A glutamate on a helix of the target stands out at this site, because side chains and backbone from the binder's CDR1 and CDR2 loops converge on it. The target is a plasmid stabilization protein from Verrucomicrobiae (possibly just one domain of it), and the binder is a nanobody. All structures and binding outcomes here come from computation, not measurement.

Target: MTYEFHPAAEQEYADAAHWYEDQVEGLGGRFAAAIGQAVMSILKEPGRFQHLGDGLRVFRLNRWPYKLYYGYDQGGSHIRIVCVMHQKRQPEYWMERLRR

Starting nanobody: QVQLVESGGGSAQPGGSLRLSCAVSGSISSIHVLGWFRQAPGKQRELVARIFSSGGRTNYADSVKGRFTISRDNGWNTVYLQSNSLKPEDSAVYYCNVIAFDSARGSSGFYWGQGTQVTVSS

Computed backbone of the complex, before any changes:
């Protein structure tokens, strides 16, 4: 089982991590750890988390106000993280990433 | 454990150049982004440049666009900042930073080097 980030999602990850670090020294590292743990959970059981249709799924980070949206094709061996999204945002702005 | 070591700092004249290097080593299995930050006395640390593992994208602070170039070797063992057309306001301690999966911790981490001083004479 392999994974990748959509380039825009990787930027969202870095922006959030650097933003948290600017707020409190060390907090960016804690956020990065939470993202890494979420990715590992998805890779272990990619079909376990809420399905939104058309292979799109969502993982809610525990104790962080972020969600990971990812694509997982049934029977596939690859995960594509399409968005690292703050829980108060709405998904419309990244839906175009699914059409690639 | 992940380790970052900066080098290449020093003194320069206005208009001069320096090439900073960041050696990356340790228990890394996945790099997502590497960056250069700088901190001048009395100021907050600021992003200078970032390079992403996906798509080869880069970001630059407005203050360095066209003058600085971030790059890396094929193995991600070293990240460079080519700093051209240096100005006195570029004087700062420069730090490299990486967001990567740390295989010794079994999770992603956020790591800093110790810094290298850049001084551009007025």
């Amino acid at each position: 089982m392999t994974y990748e980030f959509h380039p825009a999602a990787e930027q969202e990850y870095a922006d959030a991590a650097h933003w948290y670090e600017d707020q409190v020294e060390g907090l960016g590292g804690r956020f990065a750890a939470a993202i890494g743990q979420a990715v590992m959970s998805i890779l272990k059981e990619p079909g376990r988390f809420q399905h939104l249709g058309d292979g799109l799924r969502v993982f809610r980070l525990n104790r962080w106000p972020y969600k990971l949206y990812y694509g997982y094709d049934q029977g596939g061996s690859h995960i594509r993280i399409v968005c690292v999204m703050h829980q108060k945002r709405q998904p419309e702005y990244w839906m175009e990433r699914l059409r690639r | 454990q992940v380790q970052l070591v900066e080098s290449g700092g020093g003194s320069a004249q206005p208009g001069g150049s320096l090439r900073l290097s960041c050696a990356v080593s340790g228990s890394i299995s996945s790099i997502h982004v590497l960056g250069w930050f700088r901190q001048a006395p009395g100021k907050q640390r600021e992003l200078v440049a970032r390079i992403f593992s996906s798509g080869g994208r880069t970001n630059y602070a407005d203050s360095v666009k066209g003058r600085f170039t971030i790059s890396r070797d094929n193995g991600w063992n070293t990240v460079y900042l080519q700093s051209n057309s240096l100005k006195p306001e570029d004087s700062a301690v420069y730090y490299c930073n990486v967001i990567a999966f740390d295989s010794a911790r079994g999770s992603s981490g956020f790591y800093w080097g110790q810094g290298t001083q850049v001084t551009v004479s007025s």

Numbering is sequential along each chain, with no antibody scheme. That glutamate is the target's Glu10, held by the binder's His32, Ser53 and Ser54. Further along the helix, the target's Asp15 and His18 meet the binder's Arg50, while CDR3 reaches across to a second helix around the target's Ala32.

Every swap is in the nanobody, and each mutant is compared with the baseline, the best design so far.

## Mutant 1

Swapping arginine 50 to glutamine and serine 53 to glycine, both in CDR2, is predicted to be tolerated, with no real change in rank. Gln50 gives up the salt bridge to the target's Asp15 and the hydrogen bond to His18, and Gly53 loses the bonds to Glu10. The binder's Asn97 and Trp112 settle against His18, which may compensate. The baseline stays.

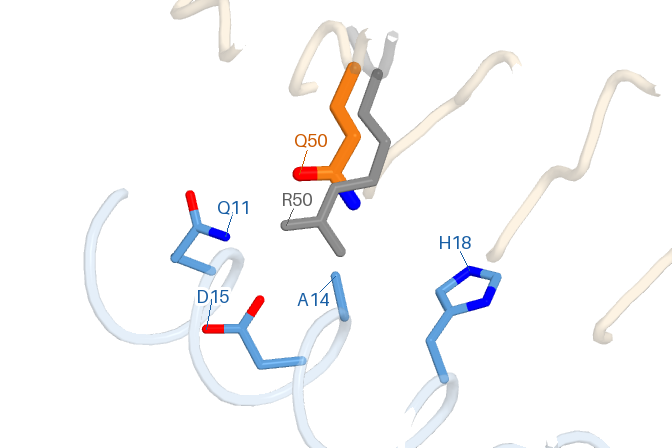
Arginine 50 to glutamine near Gln11, Ala14, Asp15 and His18, with the old side chain gray, the new one orange and the target blue. Dashes in these pictures mark polar contacts in a single prediction; some don't hold up in repeat predictions, and the text doesn't count them.

## Mutant 2

With asparagine 97 to methionine and glycine 109 to asparagine in CDR3, predicted binding is reduced. Methionine cannot replace Asn97's hydrogen bond to the target's His18, and Asn109 only grazes the surface. The binder's Phe110 also slips off Glu21, so contact is lost with little in return.

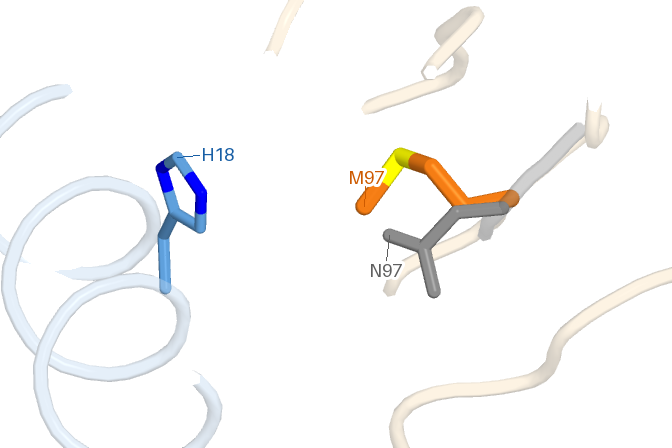
Asparagine 97 to methionine beside the target's His18.

## Mutant 3

Phenylalanine 52 to isoleucine in CDR2, with serine 103 to arginine in CDR3, is expected to enhance affinity. The smaller Ile52 still rests against the target's Glu10 and Gln11 but leaves Ala14, which the binder's Arg50 now covers. Unlike serine, Arg103 reaches the target, bonding to the backbone of Met1 and lying against Leu43.

In the framework, Gln44 gains a hydrogen bond to the target's Asp22 backbone and Arg45 a salt bridge to Glu25, although Asn97 loses its bond to His18. Either swap could account for the improvement, and both enter the new baseline.

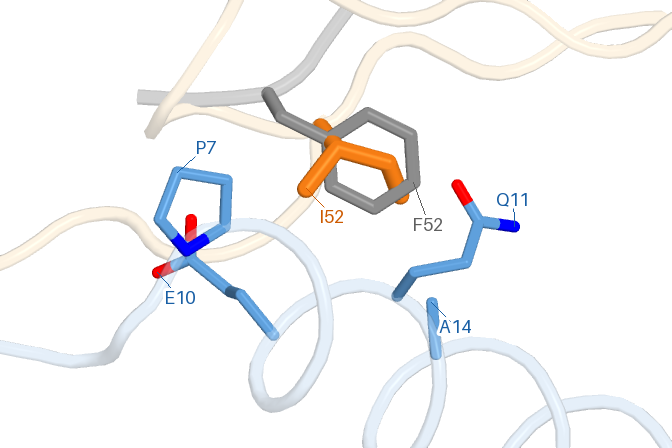
Phenylalanine 52 to isoleucine among the target's Pro7, Glu10, Gln11 and Ala14.

## Mutant 4

Serine 54 to asparagine, glycine 55 to arginine and glycine 109 to lysine together rank lower. In CDR2, Asn54 bonds to the backbone of the target's Phe5 but loses serine's side-chain bond to Glu10. Arg55 leans on Pro7, while Lys109 finds no real partner. Replacing two glycines may also restrict the shapes these loops can take.

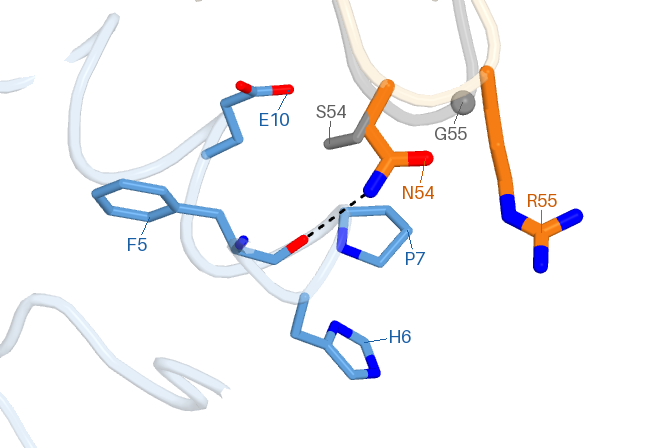
Serine 54 to asparagine and glycine 55 to arginine near the target's Phe5, Pro7 and Glu10.

## Mutant 5

Changing serine 54 to leucine, phenylalanine 101 to isoleucine and serine 108 to aspartate is predicted to weaken binding. Leu54 spreads over the target's Phe5, Pro7 and Glu10, but has no hydroxyl to offer the carboxylate. In CDR3, Ile101 trades Gly36 and Met40 for Val39, and Asp108 drops the bond to the Ala32 backbone. The extra nonpolar contact at 54 apparently cannot cover these losses.

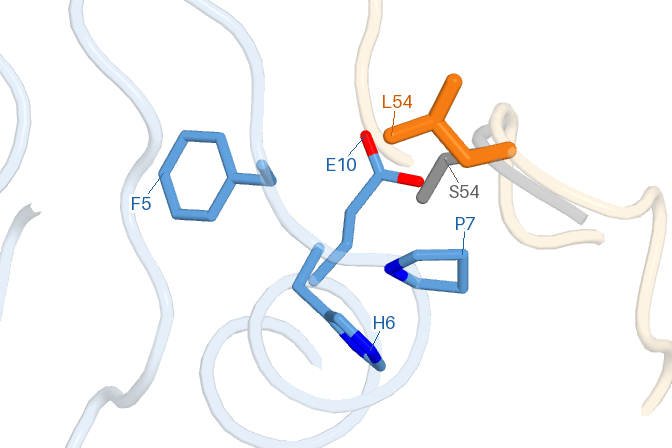
Serine 54 to leucine beside the target's Phe5, Pro7 and Glu10.

## Mutant 6

Serine 30 to arginine, arginine 103 to serine and phenylalanine 110 to leucine are predicted to be severely damaging together. In the baseline, CDR1's Ser30 bonds to the target's Tyr3, Arg103 reaches Met1, and Phe110 covers a patch spanning both helices, from Ala17 to Ala32. The mutant cannot be placed reliably on the target, so there are no new contacts to explain the drop.

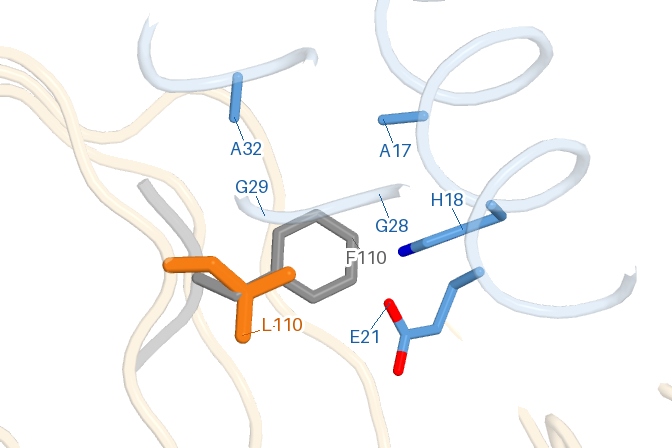
Phenylalanine 110 to leucine, laid onto the earlier design's pose, near the target's Ala17, Glu21, Gly28 and Gly29.

## Mutant 7

Predicted binding is sharply reduced by serine 53 to threonine, serine 54 to leucine and phenylalanine 110 to arginine. Again, no trustworthy binding geometry emerges. Plausibly, the CDR2 swaps disturb the hold on the target's Glu10, while Arg110 puts a charge on a patch made largely of alanine and glycine, despite the nearby Glu21.

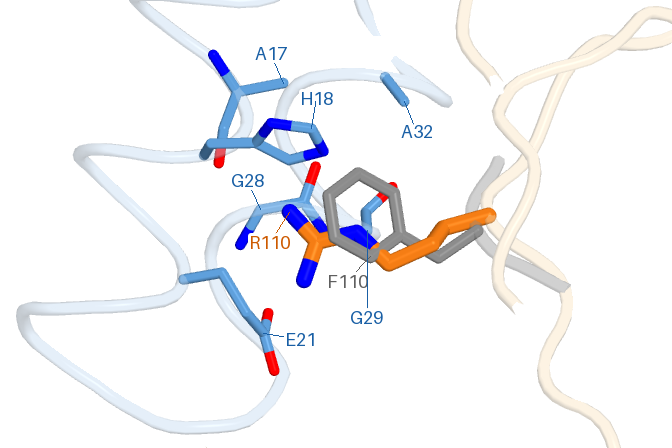
Phenylalanine 110 to arginine, laid onto the earlier design's pose, near the target's Ala17, Glu21, Gly28 and Gly29.

## Mutant 8

The pair glycine 109 to valine and phenylalanine 110 to tyrosine ranks lower. Val109 makes no lasting contact. Tyr110 keeps the target's Glu21, Gly28, Gly29 and Ala32 but lifts away from Ala17 and His18, and the binder's Arg50 loosens on Ala14 and His18. Either the added hydroxyl or the stiffer neighbor could be shifting the ring.

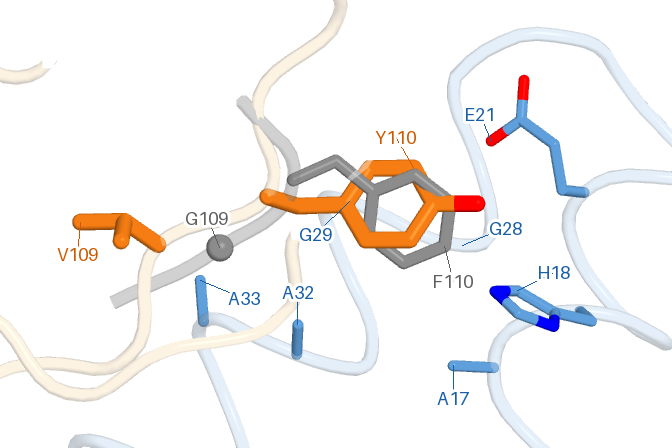
Phenylalanine 110 to tyrosine and glycine 109 to valine near the target's Ala17, His18, Glu21 and Ala32.

## Mutant 9

Serine 30 to glycine, serine 53 to glycine and arginine 103 to proline are expected to reduce affinity greatly. The glycines lose the hydrogen bonds to the target's Tyr3 and Glu10, and the binder's Ser54 loses its side-chain bond to Glu10 too. Pro103 nestles against Tyr3, Gly36, Val39 and Met40, but Phe101 leaves Met40. Since Gly53 was tolerated in mutant 1, the combination probably matters.

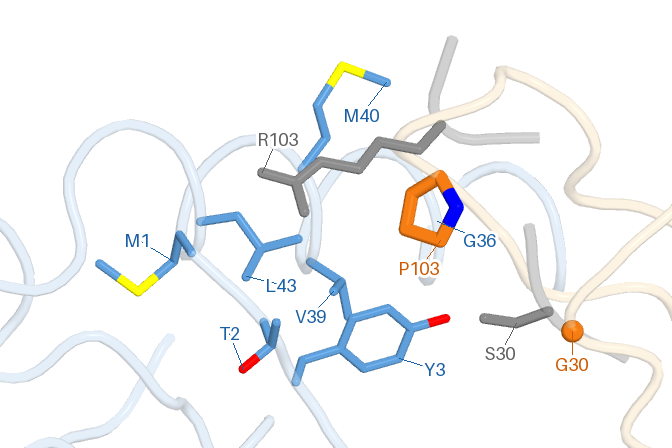
Arginine 103 to proline and serine 30 to glycine near the target's Tyr3, Gly36, Val39 and Met40.

## Mutant 10

Three CDR2 swaps, arginine 50 to phenylalanine, isoleucine 52 to asparagine and serine 54 to tryptophan, rank far lower. Phe50 still touches the target's Ala14 and His18 but cannot pair with Asp15. Asn52 exchanges nonpolar contact for a hydrogen bond to Gln11, and Trp54 loses the side-chain bond to Glu10. The rings seem poor substitutes for polar groups facing these acidic residues.

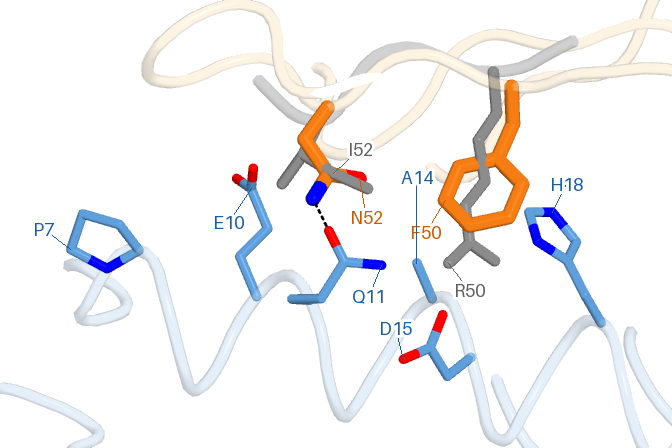
Arginine 50 to phenylalanine and isoleucine 52 to asparagine near the target's Glu10, Gln11, Asp15 and His18.

## Mutant 11

Combining serine 30 to glycine with arginine 50 to threonine is predicted to weaken binding substantially. Gly30 cannot keep the bond to the target's Tyr3. The short, neutral Thr50 merely brushes His18, where arginine engaged Ala14, Asp15 and His18. Separate parts of the interface thus lose polar contacts at once.

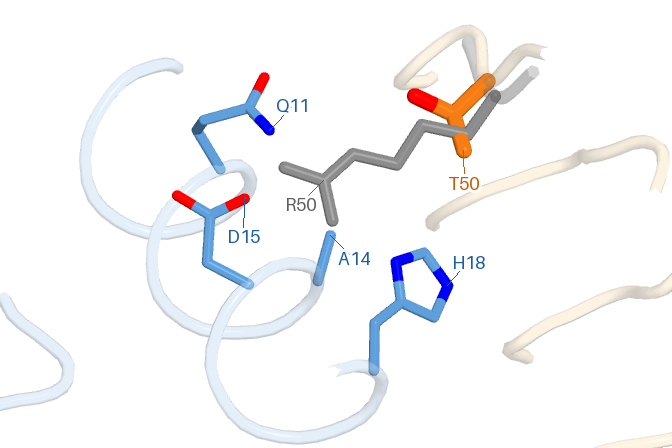
Arginine 50 to threonine facing the target's Ala14, Asp15 and His18.

## Mutant 12

Arginine 50 to serine plus isoleucine 99 to leucine is predicted to be damaging. In CDR3, Leu99 sits against the target's Tyr13 just as isoleucine did, but Ser50 abandons Asp15, and the binder's Asn59 and Phe110 shed contacts. Position 50 is the likelier cause. Mutant 1 managed without arginine, but it had Phe52 and extra contact around His18.

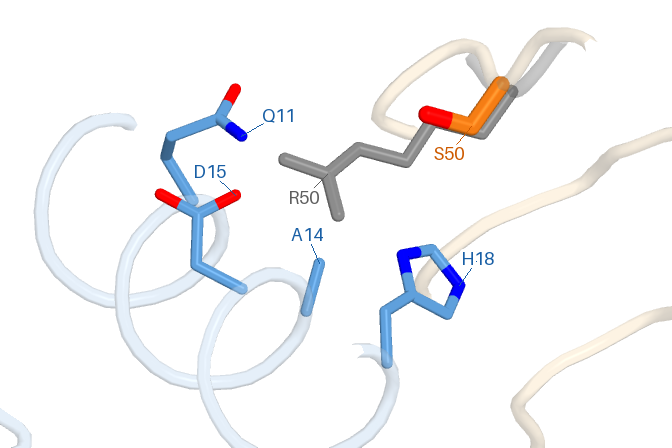
Arginine 50 to serine facing the target's Ala14, Asp15 and His18.

## Mutant 13

With valine 33 to alanine in CDR1, isoleucine 99 to methionine and phenylalanine 101 to alanine, the design ranks lower. Ala33 recedes from the target's Ala14, while the longer Met99 reaches Ala14 and Ala17 as well as Tyr13. Ala101 vacates the surface around Tyr3, Gly36 and Met40, and the binder's His32 leaves Tyr3. The missing ring looks like the main cost, though it is not tested alone.

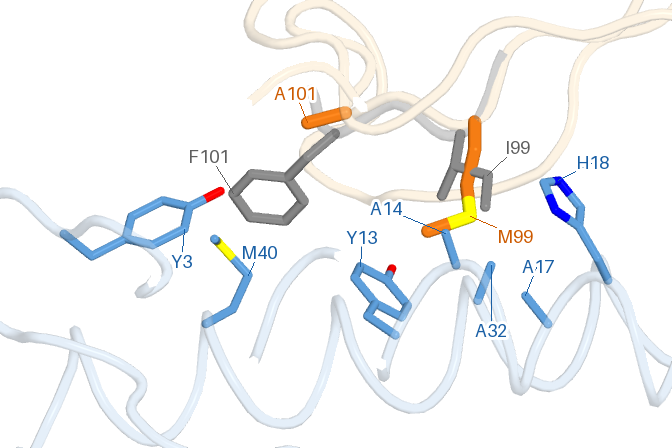
Isoleucine 99 to methionine and phenylalanine 101 to alanine near the target's Tyr3, Tyr13, Ala17 and Met40.

## Mutant 14

Predicted binding falls steeply with serine 30 to aspartate and serine 54 to tyrosine. Asp30 loses the bond to the target's Tyr3. Tyr54 keeps its backbone bond to Glu10 but gives up the side-chain bond and the contact with Pro7. Tyrosine's hydroxyl probably sits too far out to stand in for serine's.

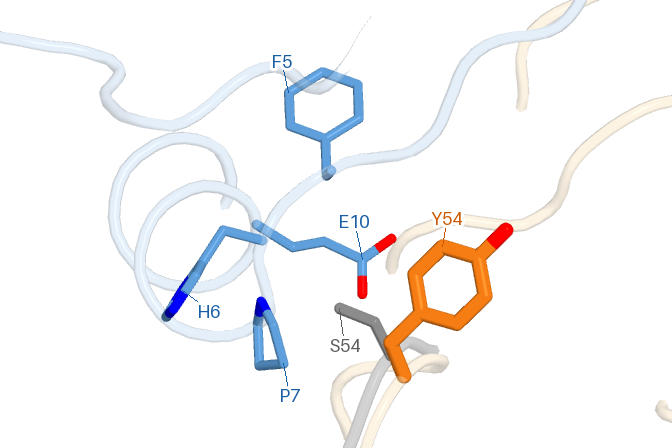
Serine 54 to tyrosine beside the target's Pro7 and Glu10.

## Mutant 15

Serine 30 to arginine, isoleucine 99 to valine and arginine 103 to lysine are expected to reduce affinity. Arg30 lies along the target's Tyr3 and bonds to its backbone, and Val99 keeps Tyr13. Lys103 preserves the charge but loses Met1 and Leu43. These modest changes do not clearly identify a cause.

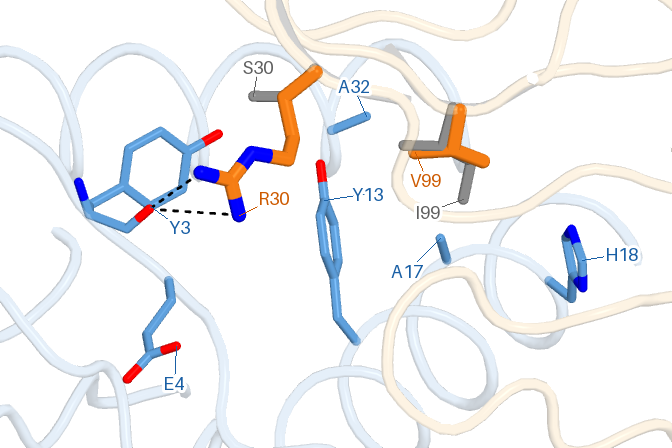
Isoleucine 99 to valine and serine 30 to arginine near the target's Tyr3 and Tyr13.

## Mutant 16

Serine 54 to histidine, serine 108 to histidine and glycine 109 to phenylalanine rank much lower. His54 preserves the bonds to the target's Glu10, and His108 gains bonds to Tyr3 and Tyr13. However, Phe109 finds no partner, the binder's Ser30 loses its bond to Tyr3, and Phe110 leaves Ala32. The contacts hardly explain so large a drop, and strain from bulky residues in the loops is one possibility.

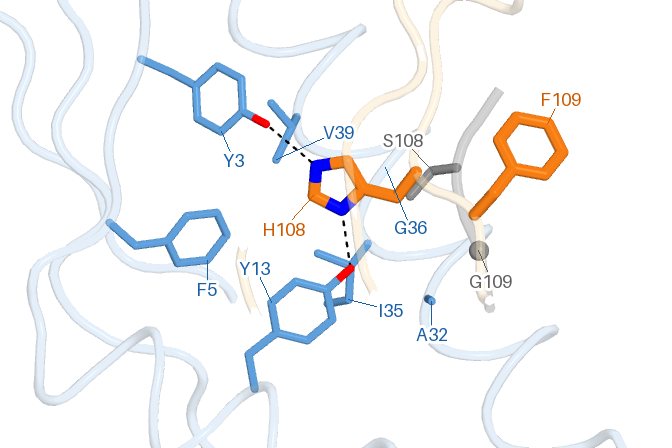
Serine 108 to histidine and glycine 109 to phenylalanine near the target's Tyr3, Tyr13, Ala32 and Gly36.

## Mutant 17

Isoleucine 52 to phenylalanine, phenylalanine 101 to tryptophan and arginine 103 to serine are predicted to weaken binding. Phe52 regains the target's Ala14, but Ser103 is out of contact and the larger Trp101 only skims Tyr3 and Gly36, missing Met40. The framework bonds to Asp22 and Glu25 disappear. Because this undoes mutant 3 as well, the effect of tryptophan cannot be separated out.

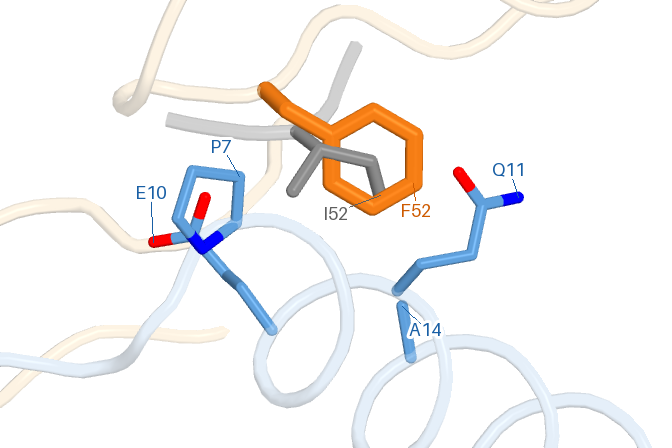
Isoleucine 52 to phenylalanine among the target's Pro7, Glu10, Gln11 and Ala14.

## Mutant 18

The set of arginine 50 to glutamine, glycine 109 to lysine and phenylalanine 110 to isoleucine is predicted to be highly damaging. Gln50 bonds to the target's Gln11 in place of Asp15 and His18, and Lys109 only grazes Ala32. Ile110 retains Ala17, Gly28 and Gly29 but loses His18, Glu21 and Ala32. With the framework bonds also gone, the losses are too widespread to assign to one swap.

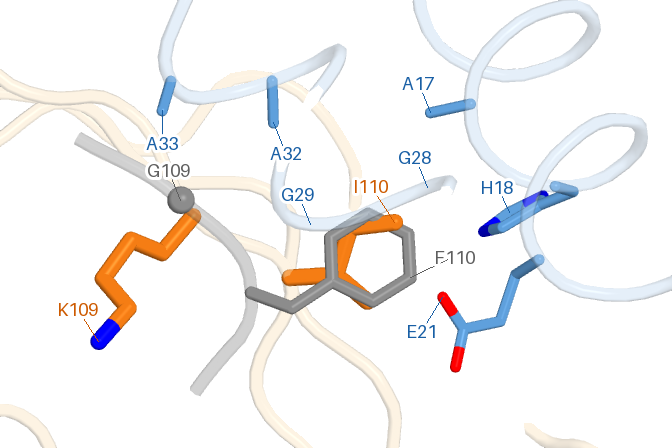
Phenylalanine 110 to isoleucine and glycine 109 to lysine near the target's Ala17, Glu21, Gly29 and Ala32.

## Mutant 19

Valine 33 to alanine, arginine 103 to serine and phenylalanine 110 to isoleucine are predicted to strengthen binding. Ala33 only brushes the target's Ala14, Ser103 makes no lasting contact, and the binder's His32 leaves Tyr3. Ile110 covers Ala17, Glu21, Gly28 and Gly29, less than the ring did. Meanwhile the binder's Ser54 adds a bond to the Phe5 backbone, and Asn97 recovers its bond to His18.

Smaller side chains may let the nanobody seat better, though none can take individual credit. Each also appeared in a lower-ranking mutant, so context matters: here Ile110 is accompanied by Arg50 and Gly109, unlike in mutant 18. All three swaps are kept.

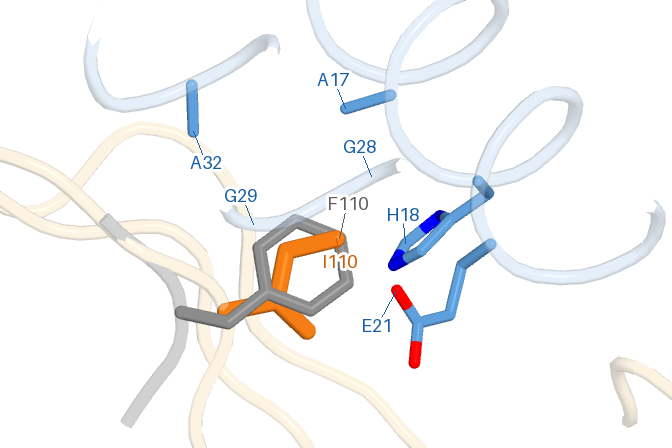
Phenylalanine 110 to isoleucine among the target's Ala17, Glu21, Gly28 and Gly29.

## Reading the site

Mutant 19 is the best design overall, ranking far above the start with a confidently modelled interface. Its net swaps are valine 33 to alanine, phenylalanine 52 to isoleucine and phenylalanine 110 to isoleucine.

Final nanobody: QVQLVESGGGSAQPGGSLRLSCAVSGSISSIHALGWFRQAPGKQRELVARIISSGGRTNYADSVKGRFTISRDNGWNTVYLQSNSLKPEDSAVYYCNVIAFDSARGSSGIYWGQGTQVTVSS

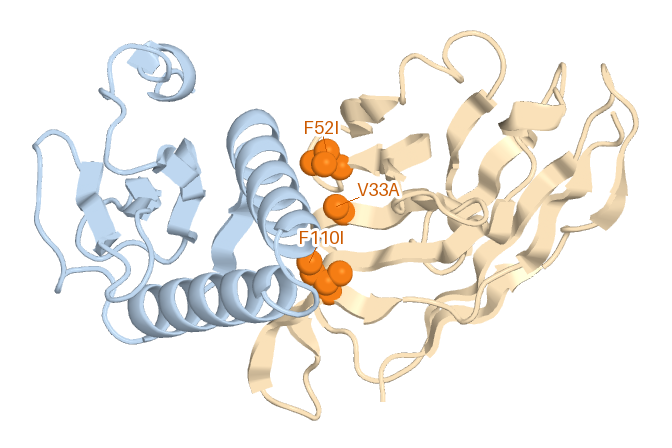
The whole final complex, with the target pale blue, the binder pale orange and side chains that differ from the start as orange spheres.

The predictions favor a polar grip on the target's first helix. The binder's His32, Ser53 and Ser54 hold Glu10, Arg50 pairs with Asp15 and His18, and Asn97 also bonds to His18. At the edge, Ser30 bonds to the target's Tyr3.

Around that grip, they favor moderately sized nonpolar side chains: Ile52 against the target's Glu10 and Gln11, Ile99 on Tyr13 and Ala14, Phe101 on Met40, and Ile110 on the alanine and glycine patch. Small residues serve at 33, 108 and 109, and arginine at 103 is dispensable.

Since every mutant combines swaps, the cautions are patterns rather than isolated effects. The predictions disfavor larger residues at 54, replacing Ser30, Phe101 or Gly109, and removing Arg50 once Ile52 is in place. They also argue against adding bulk merely to gain contacts, since the best design gets there with three smaller side chains.